Biochemist: Which surface of the target, a probable nicotinate-nucleotide adenylyltransferase from Hyphomicrobiales, does this nanobody cover?

The target: MWCAAKARLGPPSLPAPVYPHARVRLPYVAPGQSVGLYGGSFDPVHDGHLLVAEQALKVLKLDWVWWLVTPGNPLKNHDPAHSLEARMAAVRSQARHPRRKVLSVEDQLGVRYTADTVAMLTTMRPDVRFVWLMGADNLAGFHRWYQWRSIAARVPIAVIDRPGSRHASLSAPAAQAMAKNRLDGEDACLLSHLQPPVWTFIRGPLSPLSSSAIRAANASQTV

The starting nanobody: QVQLQESGGGLVQAGGSLRLSCAASGNLRYIVDFGWYRQAPGKERELVASITSDGFADYADSVKGRFTISRDNAKNTVYLQMNSLKPEDTAVYYCAAYEGHDGYGGPPSEDDAQYWGQGTQVTVSS

In silico complex, binder last:
């Protein structure tokens, strides 16, 4: 109740709606509920990813976390090591929190970029309080994401700290550009109630694991 | 498709200045970043400067303080102002464009440039 009592917002000034061209099947969410959107390749999913989702649910007081598993980016020269189906199955197996959903929305929307996904989700469900979730390592390059300011204008953003990126993340160009819109981490539970642009930086326990490190360890295994 | 047209190259004395322009046309919806690259004879092509749609610029150490990249999003044109030119700046200068990435697979690489101009010669005489 303390967090909700601090949310004092004027009428929202929202970017233009963007409608999908086809029907999209989304998990059920009641009007007014909050959903963290956690996008990634998760190739493979590891404890660092699980930490982000757990911290988001706990610290932000979210009702749900949606794991948005990307099918791959055909504009990149780097393909995922594991199939989309295998990566989604691994997330379902390891992220066993009852308030999680695992989906691939981008195939249904016919898009490959987060900015389009966020625009369409917020257009389809303006009654849902979406929050974009990312690790601190993603913040370093966020200013190079397609229409990253559109993402920031449509949803609050939570950045969860991970090993090896803590100090560099606050010096990142996007962090500097959004500095005036930063919510103190102590008030993170208010984030989903606030009008974008708004973001917060959440410190979390350290985890040394990464998808690259797990793939490297697996590749070096010999029987 | 995206087309890039450079202009503004030429011959200049050491210590002089040139301004390069790169006009972009075609389907620019997904273009996020532009870059200027250069290639001297017998050398590999190297990044000189890059700029995002929001104006975040990065520079090679060899040109910091002398070169300035800018863009006019209304005209879809990128500029490279080159001051205090040195003979070692002699190269063919190429405009490049990058489609945005989603960030899910990590930060973009300079090798991810999808579109290139034909290049413009810059020659700096001593």
């Amino acid at each position: 109740m303390w967090c909700a009592a601090k949310a004092r917002l004027g009428p929202p000034s929202l970017p233009a709606p963007v409608y999908p061209h086809a029907r999209v099947r989304l998990p059920y969410v009641a009007p007014g509920q909050s959903v963290g959107l956690y996008g990634g390749s998760f190739d493979p999913v590891h404890d660092g990813h699980l930490l982000v989702a757990e911290q988001a649910l706990k610290v932000l007081k979210l009702d749900w976390v949606w794991w948005l598993v990307t099918p791959g980016n055909p504009l990149k020269n780097h393909d995922p090591a594991h199939s989309l189906e295998a990566r989604m199955a691994a997330v379902r197996s390891q992220a066993r929190h009852p308030r999680r959903k695992v989906l691939s929305v981008e195939d249904q929307l016919g898009v490959r970029y987060t900015a389009d996904t966020v625009a369409m989700l917020t257009t389809m469900r303006p009654d849902v309080r979406f929050v974009w979730l990312m690790g601190a390592d993603n913040l370093a390059g966020f200013h190079r994401w397609y229409q990253w300011r559109s993402i920031a204008a449509r949803v609050p953003i939570a950045v969860i700290d991970r090993p090896g990126s803590r100090h560099a993340s606050l010096s990142a160009p996007a962090a500097q550009a959004m500095a005036k819109n930063r919510l103190d981490g102590e008030d993170a539970c208010l984030l989903s109630h606030l009008q974008p642009p708004v973001w917060t930086f959440i410190r979390g326990p350290l985890s040394p694991l990464s998808s690259s490190a797990i793939r490297a360890a697996n590749a070096s295994q010999t029987v | 498709q995206v087309q890039l047209q450079e202009s503004g190259g030429g011959l200049v004395q050491a210590g002089g200045s040139l301004r390069l322009s790169c006009a972009a046309s075609g389907n620019l919806r997904y273009i996020v970043d532009f870059g200027w690259y250069r290639q001297a004879p017998g050398k590999e092509r190297e990044l000189v400067a890059s700029i995002t749609s929001d104006g975040f610029a990065d520079y090679a150490d060899s040109v910091k303080g002398r070169f300035t990249i800018s863009r006019d999003n209304a005209k879809n044109t990128v500029y490279l102002q080159m001051n205090s030119l040195k003979p070692e700046d002699t190269a063919v200068y190429y405009c490049a464009a990058y489609e945005g990435h989603d960030g899910y697979g990590g930060p973009p690489s300079e090798d991810d440039a999808q579109y290139w101009g034909q290049g413009t010669q810059v020659t700096v005489s001593s």

Structural biologist: A patch of loops and helices around target residues 143 to 149, along with neighbouring loops near Y113 and P74. Numbering is sequential, not an antibody scheme. Every structure and binding effect here comes from a model's predicted interface, not from measurement.

Biochemist: The first round makes F56W and G100E in the nanobody. What do those positions touch?

Structural biologist: F56, in CDR2, rests against the target's H143, W148, P173 and A177; G100, in CDR3, grazes Y113, R144 and Y146. The variant is a far poorer predicted binder, with no reliable placement. Either larger side chain may crowd the interface.

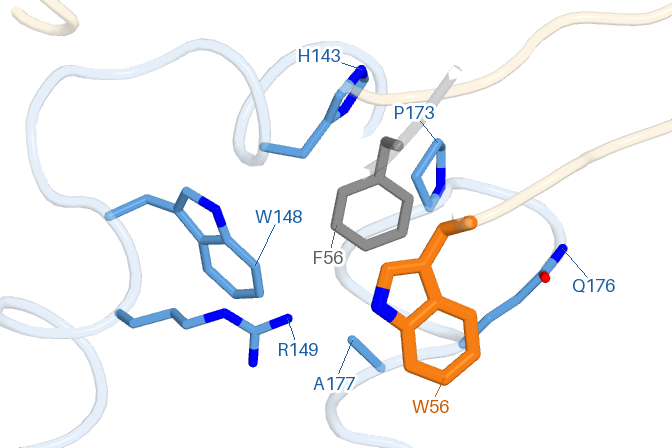
F56W near target H143, W148 and P173, with the old side chain gray, the new one orange and target residues blue. These views use one predicted model apiece and draw its polar contacts as dashes; the text follows the consensus of the predictions, so the two can differ.

Biochemist: What about Y104R with E110V, both in CDR3?

Structural biologist: Y104 lies against target G39, G40, T70 and W132, while E110 has no stable partner. This pair is superior by the score and carries forward. R104 forms a salt bridge with target D137, a plausible source of the gain, though V110, still without a partner, could contribute.

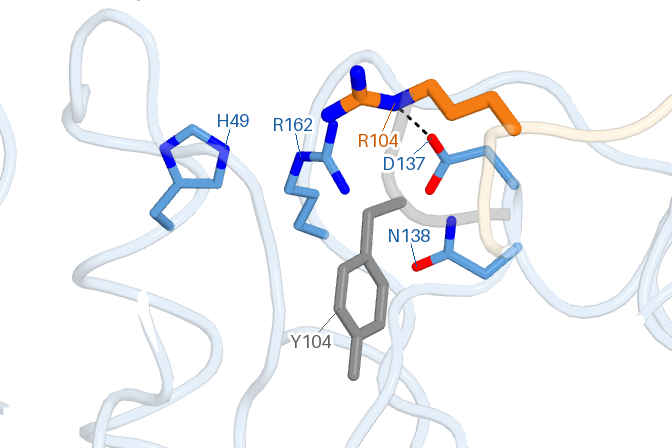
Y104R with target D137 and N138.

Biochemist: Next come Y98H, G100P and Q114N, again in CDR3.

Structural biologist: Y98 makes no lasting contact, G100 skims the target's Y113, R144 and Y146, and Q114 brushes its L75. The result is a better predicted binder and becomes the best design so far. The new residues hardly touch the target, but the nanobody shifts: its H101 gains contacts with N73 and R112, and its S50 hydrogen-bonds to R144. Proline may stiffen the loop, although no substitution is isolated.

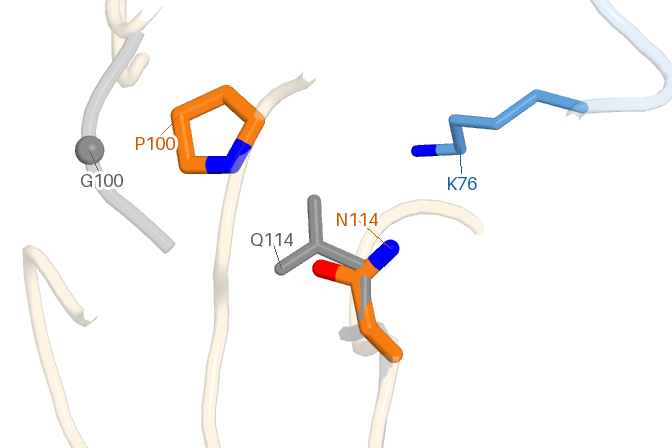
G100P and Q114N, shown with target K76.

Biochemist: And H101S with R104S?

Structural biologist: H101 engages target G72, N73, P74 and R112; R104 now hydrogen-bonds to T114 and leans on W145. The variant is inferior by the score, so both residues stay. The pose moves, S101 meets L75 and W145, and the nanobody's G103 and G105 lose backbone bonds to Y146 and R144. Serines are probably too short to brace the loop.

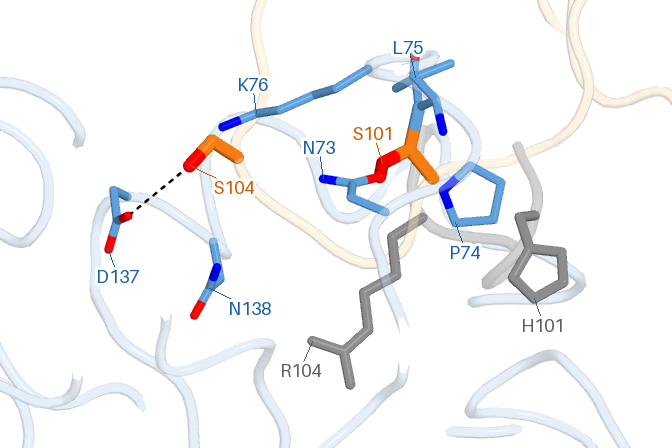
H101S and R104S with target N73, L75, K76 and D137.

Biochemist: What does D33Q do alone?

Structural biologist: D33, in CDR1, has a salt bridge with target R144. Replacing it gives a better predicted binder, now the best design so far. Q33 hydrogen-bonds to the same arginine, while the nanobody's S50 and P108 lose contacts there and E99 loses a salt bridge to R112. Those contacts don't explain the gain; perhaps a neutral amide suits an arginine already paired with the nanobody's D58.

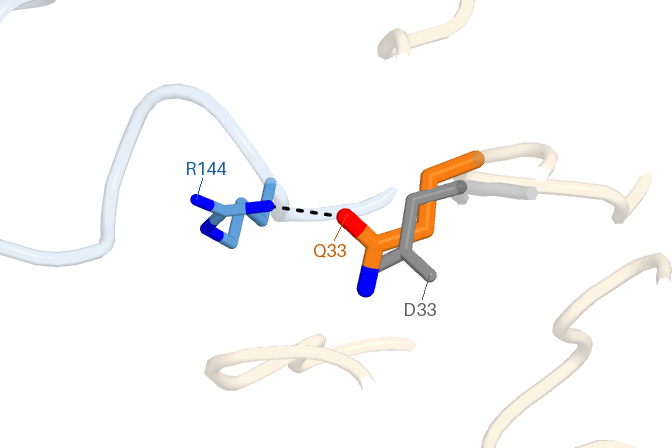
D33Q beside target R144.

Biochemist: How does that design respond to Y30R and P107Y?

Structural biologist: Y30, in CDR1, sits against target Y113 and Y146; P107, in CDR3, just reaches R144. The variant is far inferior by the score and is dropped. The model cannot place it confidently, possibly because aromatic packing or the loop's shape is lost.

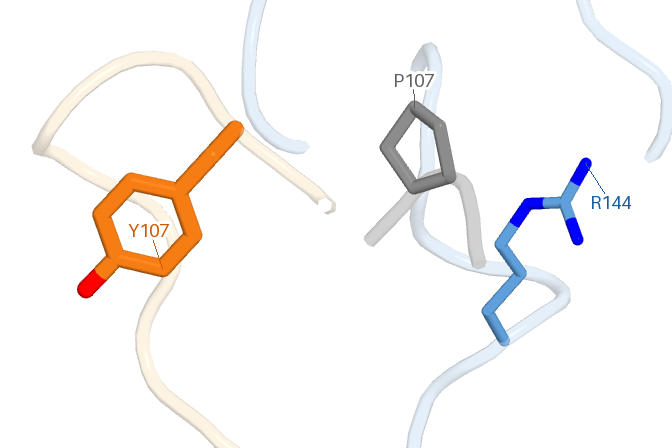
P107Y near target R144.

Biochemist: Take T52Q, D54M and G103M together.

Structural biologist: In CDR2, T52 presses on target R144, and D54 has a hydrogen bond to W148 and a salt bridge to R149. G103 pairs backbones with Y146. This is a much poorer predicted binder, so none is kept. No dependable pose emerges; lost charge pairing and added bulk are both suspects.

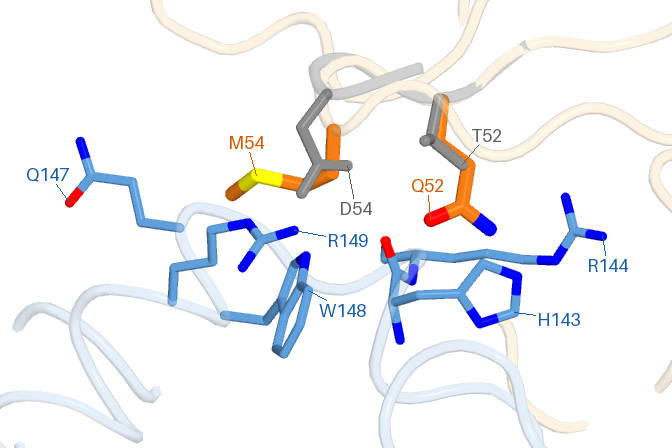
T52Q and D54M with target R144, W148 and R149.

Biochemist: What about Q33A with F56I?

Structural biologist: Q33 bonds to target R144, and F56 covers H143, W148 and P173. By the score the pair is markedly inferior, and it is discarded. A33 has no partner, I56 misses P173, and the shifted nanobody loses the salt bridge from D58 to R144. Both replacements may be too small.

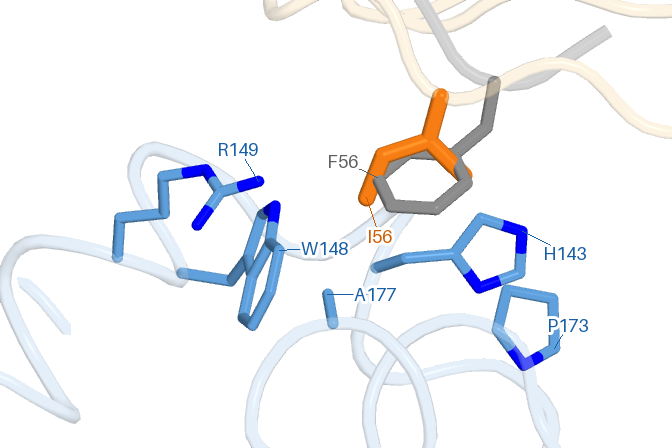
F56I with target H143, W148 and P173.

Biochemist: And F56I paired with D54N?

Structural biologist: These neighbours share target W148, with D54 also holding R149. Changing both makes a far poorer predicted binder, which is set aside. Its placement is uncertain. Asparagine keeps aspartate's shape without its charge, but the missing ring could matter as much.

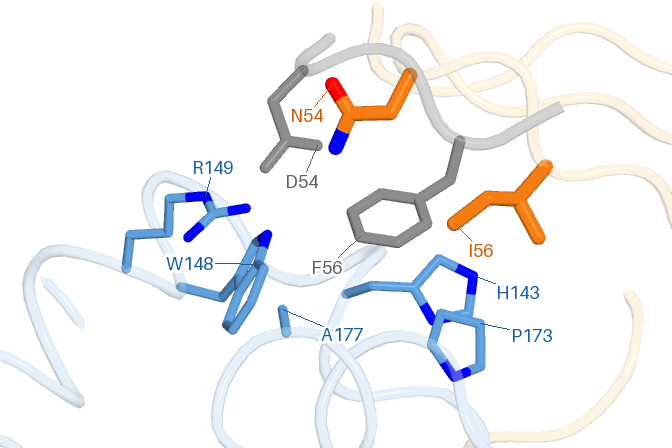
D54N and F56I with target W148, R149 and P173.

Biochemist: The next round combines D58S, G105S and G106E.

Structural biologist: All three positions meet target R144: D58 from CDR2 through a salt bridge, G105 backbone to backbone, and G106 only lightly. The combination is greatly inferior by the score and goes no further. There is no trustworthy pose. Losing the charge could be responsible, as could restricting a glycine-rich turn.

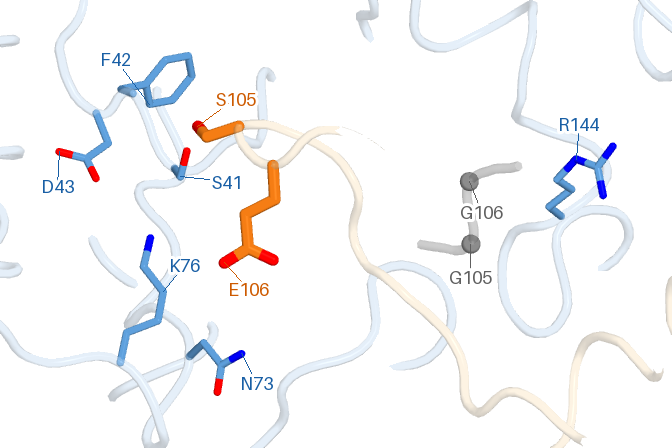
G105S and G106E with target N73, K76 and R144.

Biochemist: What happens with just Y30F?

Structural biologist: Y30 packs against target Y113 and Y146. Without its hydroxyl, the nanobody is a much poorer predicted binder, so tyrosine stays. F30 keeps both contacts and adds R112, but the pose shifts and the nanobody's H101 loses its hydrogen bonds to R112. The hydroxyl may help set the orientation, though the contacts don't show how.

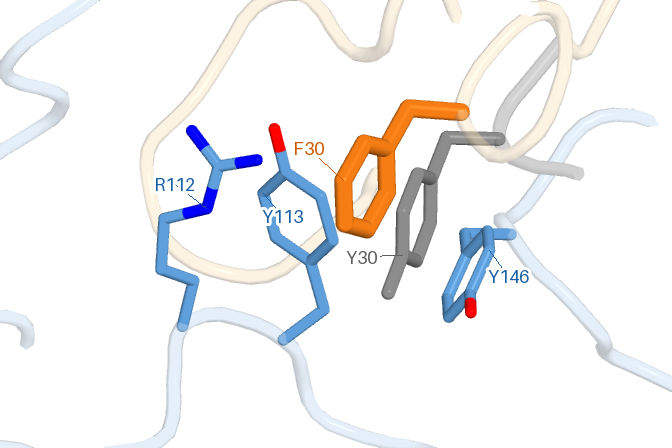
Y30F with target R112, Y113 and Y146.

Biochemist: How about D54Y and D102E?

Structural biologist: D54 bonds to target W148 and R149, while D102, in CDR3, lightly touches R112, Y113 and T114. The score puts this variant down as far inferior, and it is rejected. It has no credible pose. Tyrosine cannot supply the salt bridge, but the longer glutamate might also interfere.

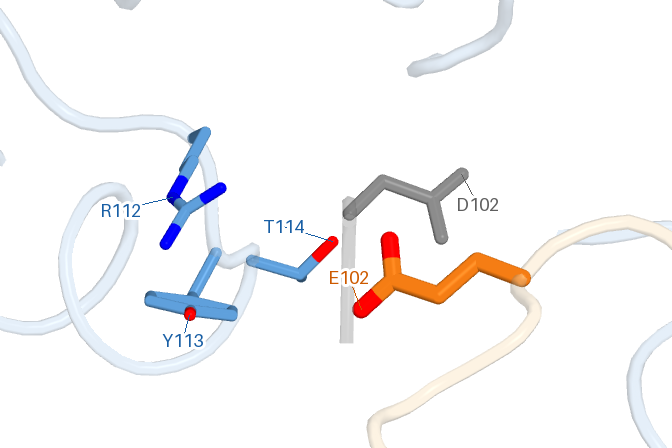
D102E near target R112, Y113 and T114.

Biochemist: Now S50G, T52N and D54G, all in CDR2.

Structural biologist: S50 grazes target R144, T52 rests on it, and D54 links W148 and R149. A far poorer predicted binder results, and the best design so far stands. With no reliable pose, I can only suggest that lost charge or extra flexibility weakens this loop's hold.

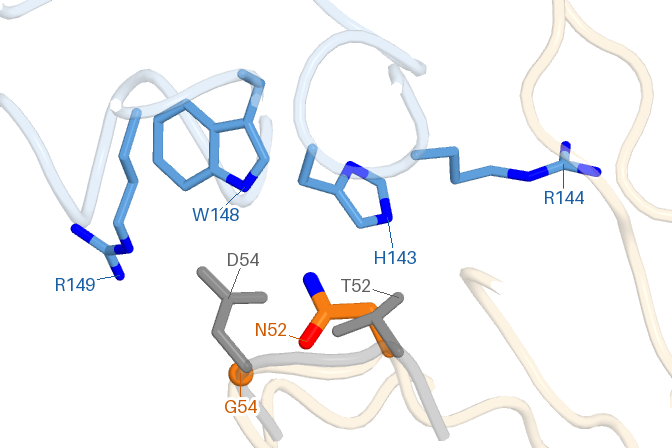
T52N and D54G with target R144, W148 and R149.

Biochemist: And R29L by itself?

Structural biologist: R29, in CDR1, hydrogen-bonds to target Y146. The leucine variant is sharply inferior by the score, so arginine remains. L29 scarcely reaches Y146, and as the nanobody moves, its D58 loses the R144 salt bridge and its H101 leaves N73. That one polar contact may steady the wider interface.

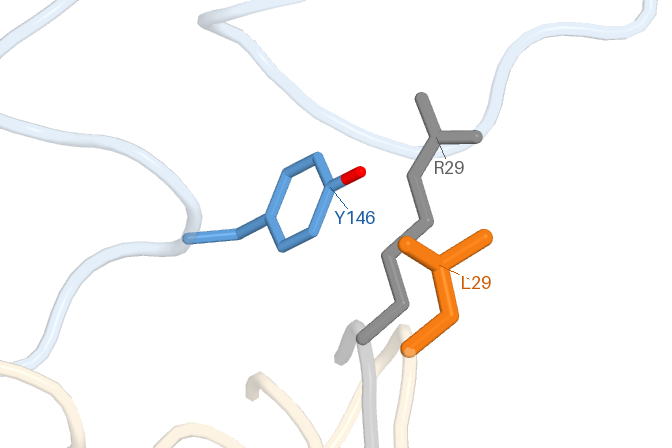
R29L beside target Y146.

Biochemist: What of S50T, F56L and G106S?

Structural biologist: S50 and G106 sit at the fringe of target R144, and F56 lies over H143, W148 and P173. Together they give a much poorer predicted binder and are not retained. The pose is unresolved; losing the ring or crowding R144 could each account for it.

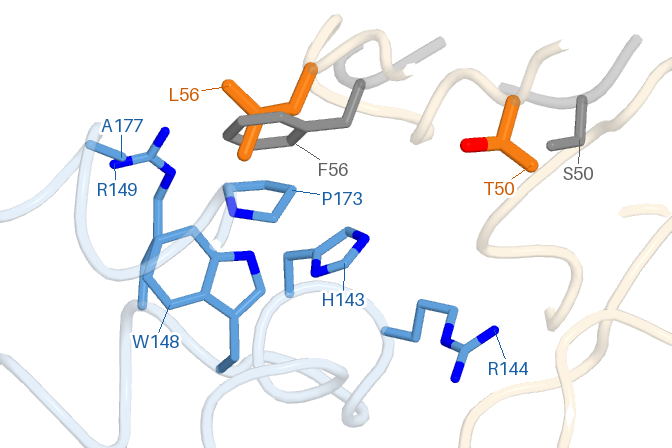
S50T and F56L with target H143, R144 and W148.

Biochemist: Suppose F56L comes with Q33S.

Structural biologist: F56 has those same three partners, and Q33 bonds to target R144. This variant is far inferior by the score and is also left behind. L56 trades H143 for A177, S33 only brushes R144, and the displaced nanobody's T52 and D58 lose their contacts with that arginine. Serine probably lacks glutamine's reach, though leucine may share the blame.

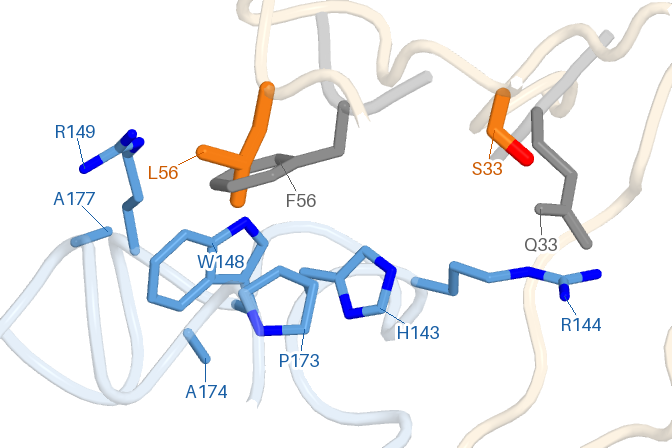
Q33S and F56L with target R144, W148, P173 and A177.

Biochemist: What about R29L with G105W?

Structural biologist: R29 bonds to target Y146, and G105 to the backbone of R144. The pair makes a far poorer predicted binder and is not adopted. W105 packs on T70, G72, N73 and P74, but L29 has no steady contact, and the shifted nanobody's T52 and D58 again lose R144. Since R29L alone causes a large drop, tryptophan's own effect is unclear.

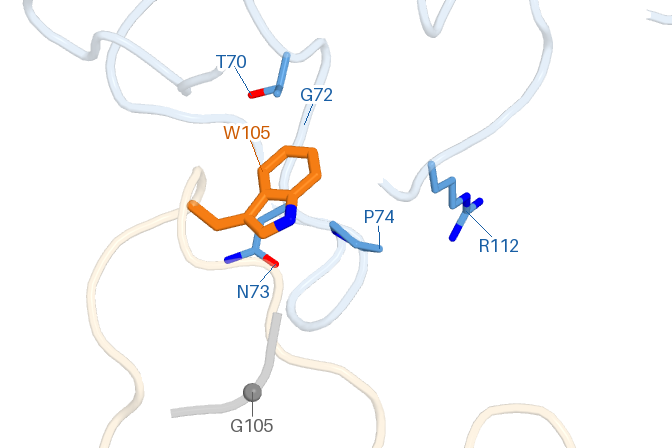
G105W with target T70, G72, N73 and P74.

Biochemist: Which design is best overall?

Structural biologist: The one carrying D33Q, Y98H, G100P, Y104R, E110V and Q114N. It is a far better predicted binder than the start, with a confidently modelled interface.

Its sequence: QVQLQESGGGLVQAGGSLRLSCAASGNLRYIVQFGWYRQAPGKERELVASITSDGFADYADSVKGRFTISRDNAKNTVYLQMNSLKPEDTAVYYCAAHEPHDGRGGPPSVDDANYWGQGTQVTVSS

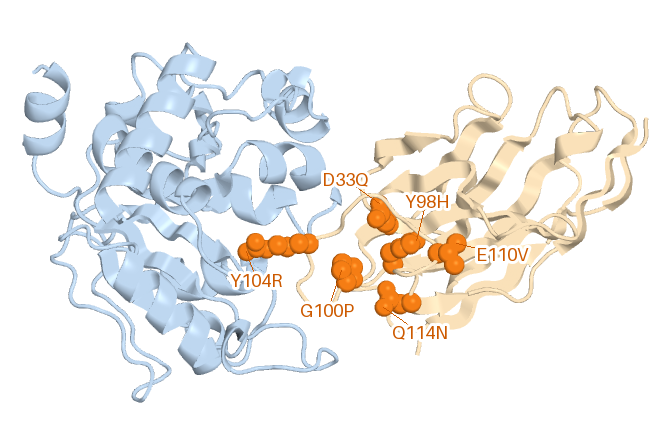
The final complex, with the target pale blue, the nanobody pale orange and side chains that differ from the start as orange spheres.

Biochemist: So what does this target want from a binder?

Structural biologist: The predictions favor surrounding target R144 with the nanobody's neutral Q33, acidic D58, compact T52 and G105 backbone. At target Y146 they favor a hydrogen-bonding arginine at 29, tyrosine at 30, and packing from V32, with G103 pairing backbones. CDR2 appears to need aspartate at 54 for W148 and R149, and phenylalanine at 56 for H143, W148 and P173. In CDR3, the favored H101 engages N73, P74 and R112, and R104 reaches T114 and W145.

The firmest evidence, from single substitutions, favors glutamine over aspartate at 33 and argues against leucine at 29 or phenylalanine at 30. The predictions also discourage shortening 33, 101 or 104, replacing 54, 56 or 58, and enlarging the glycines at 103, 105 and 106, though those changes appear only in combinations.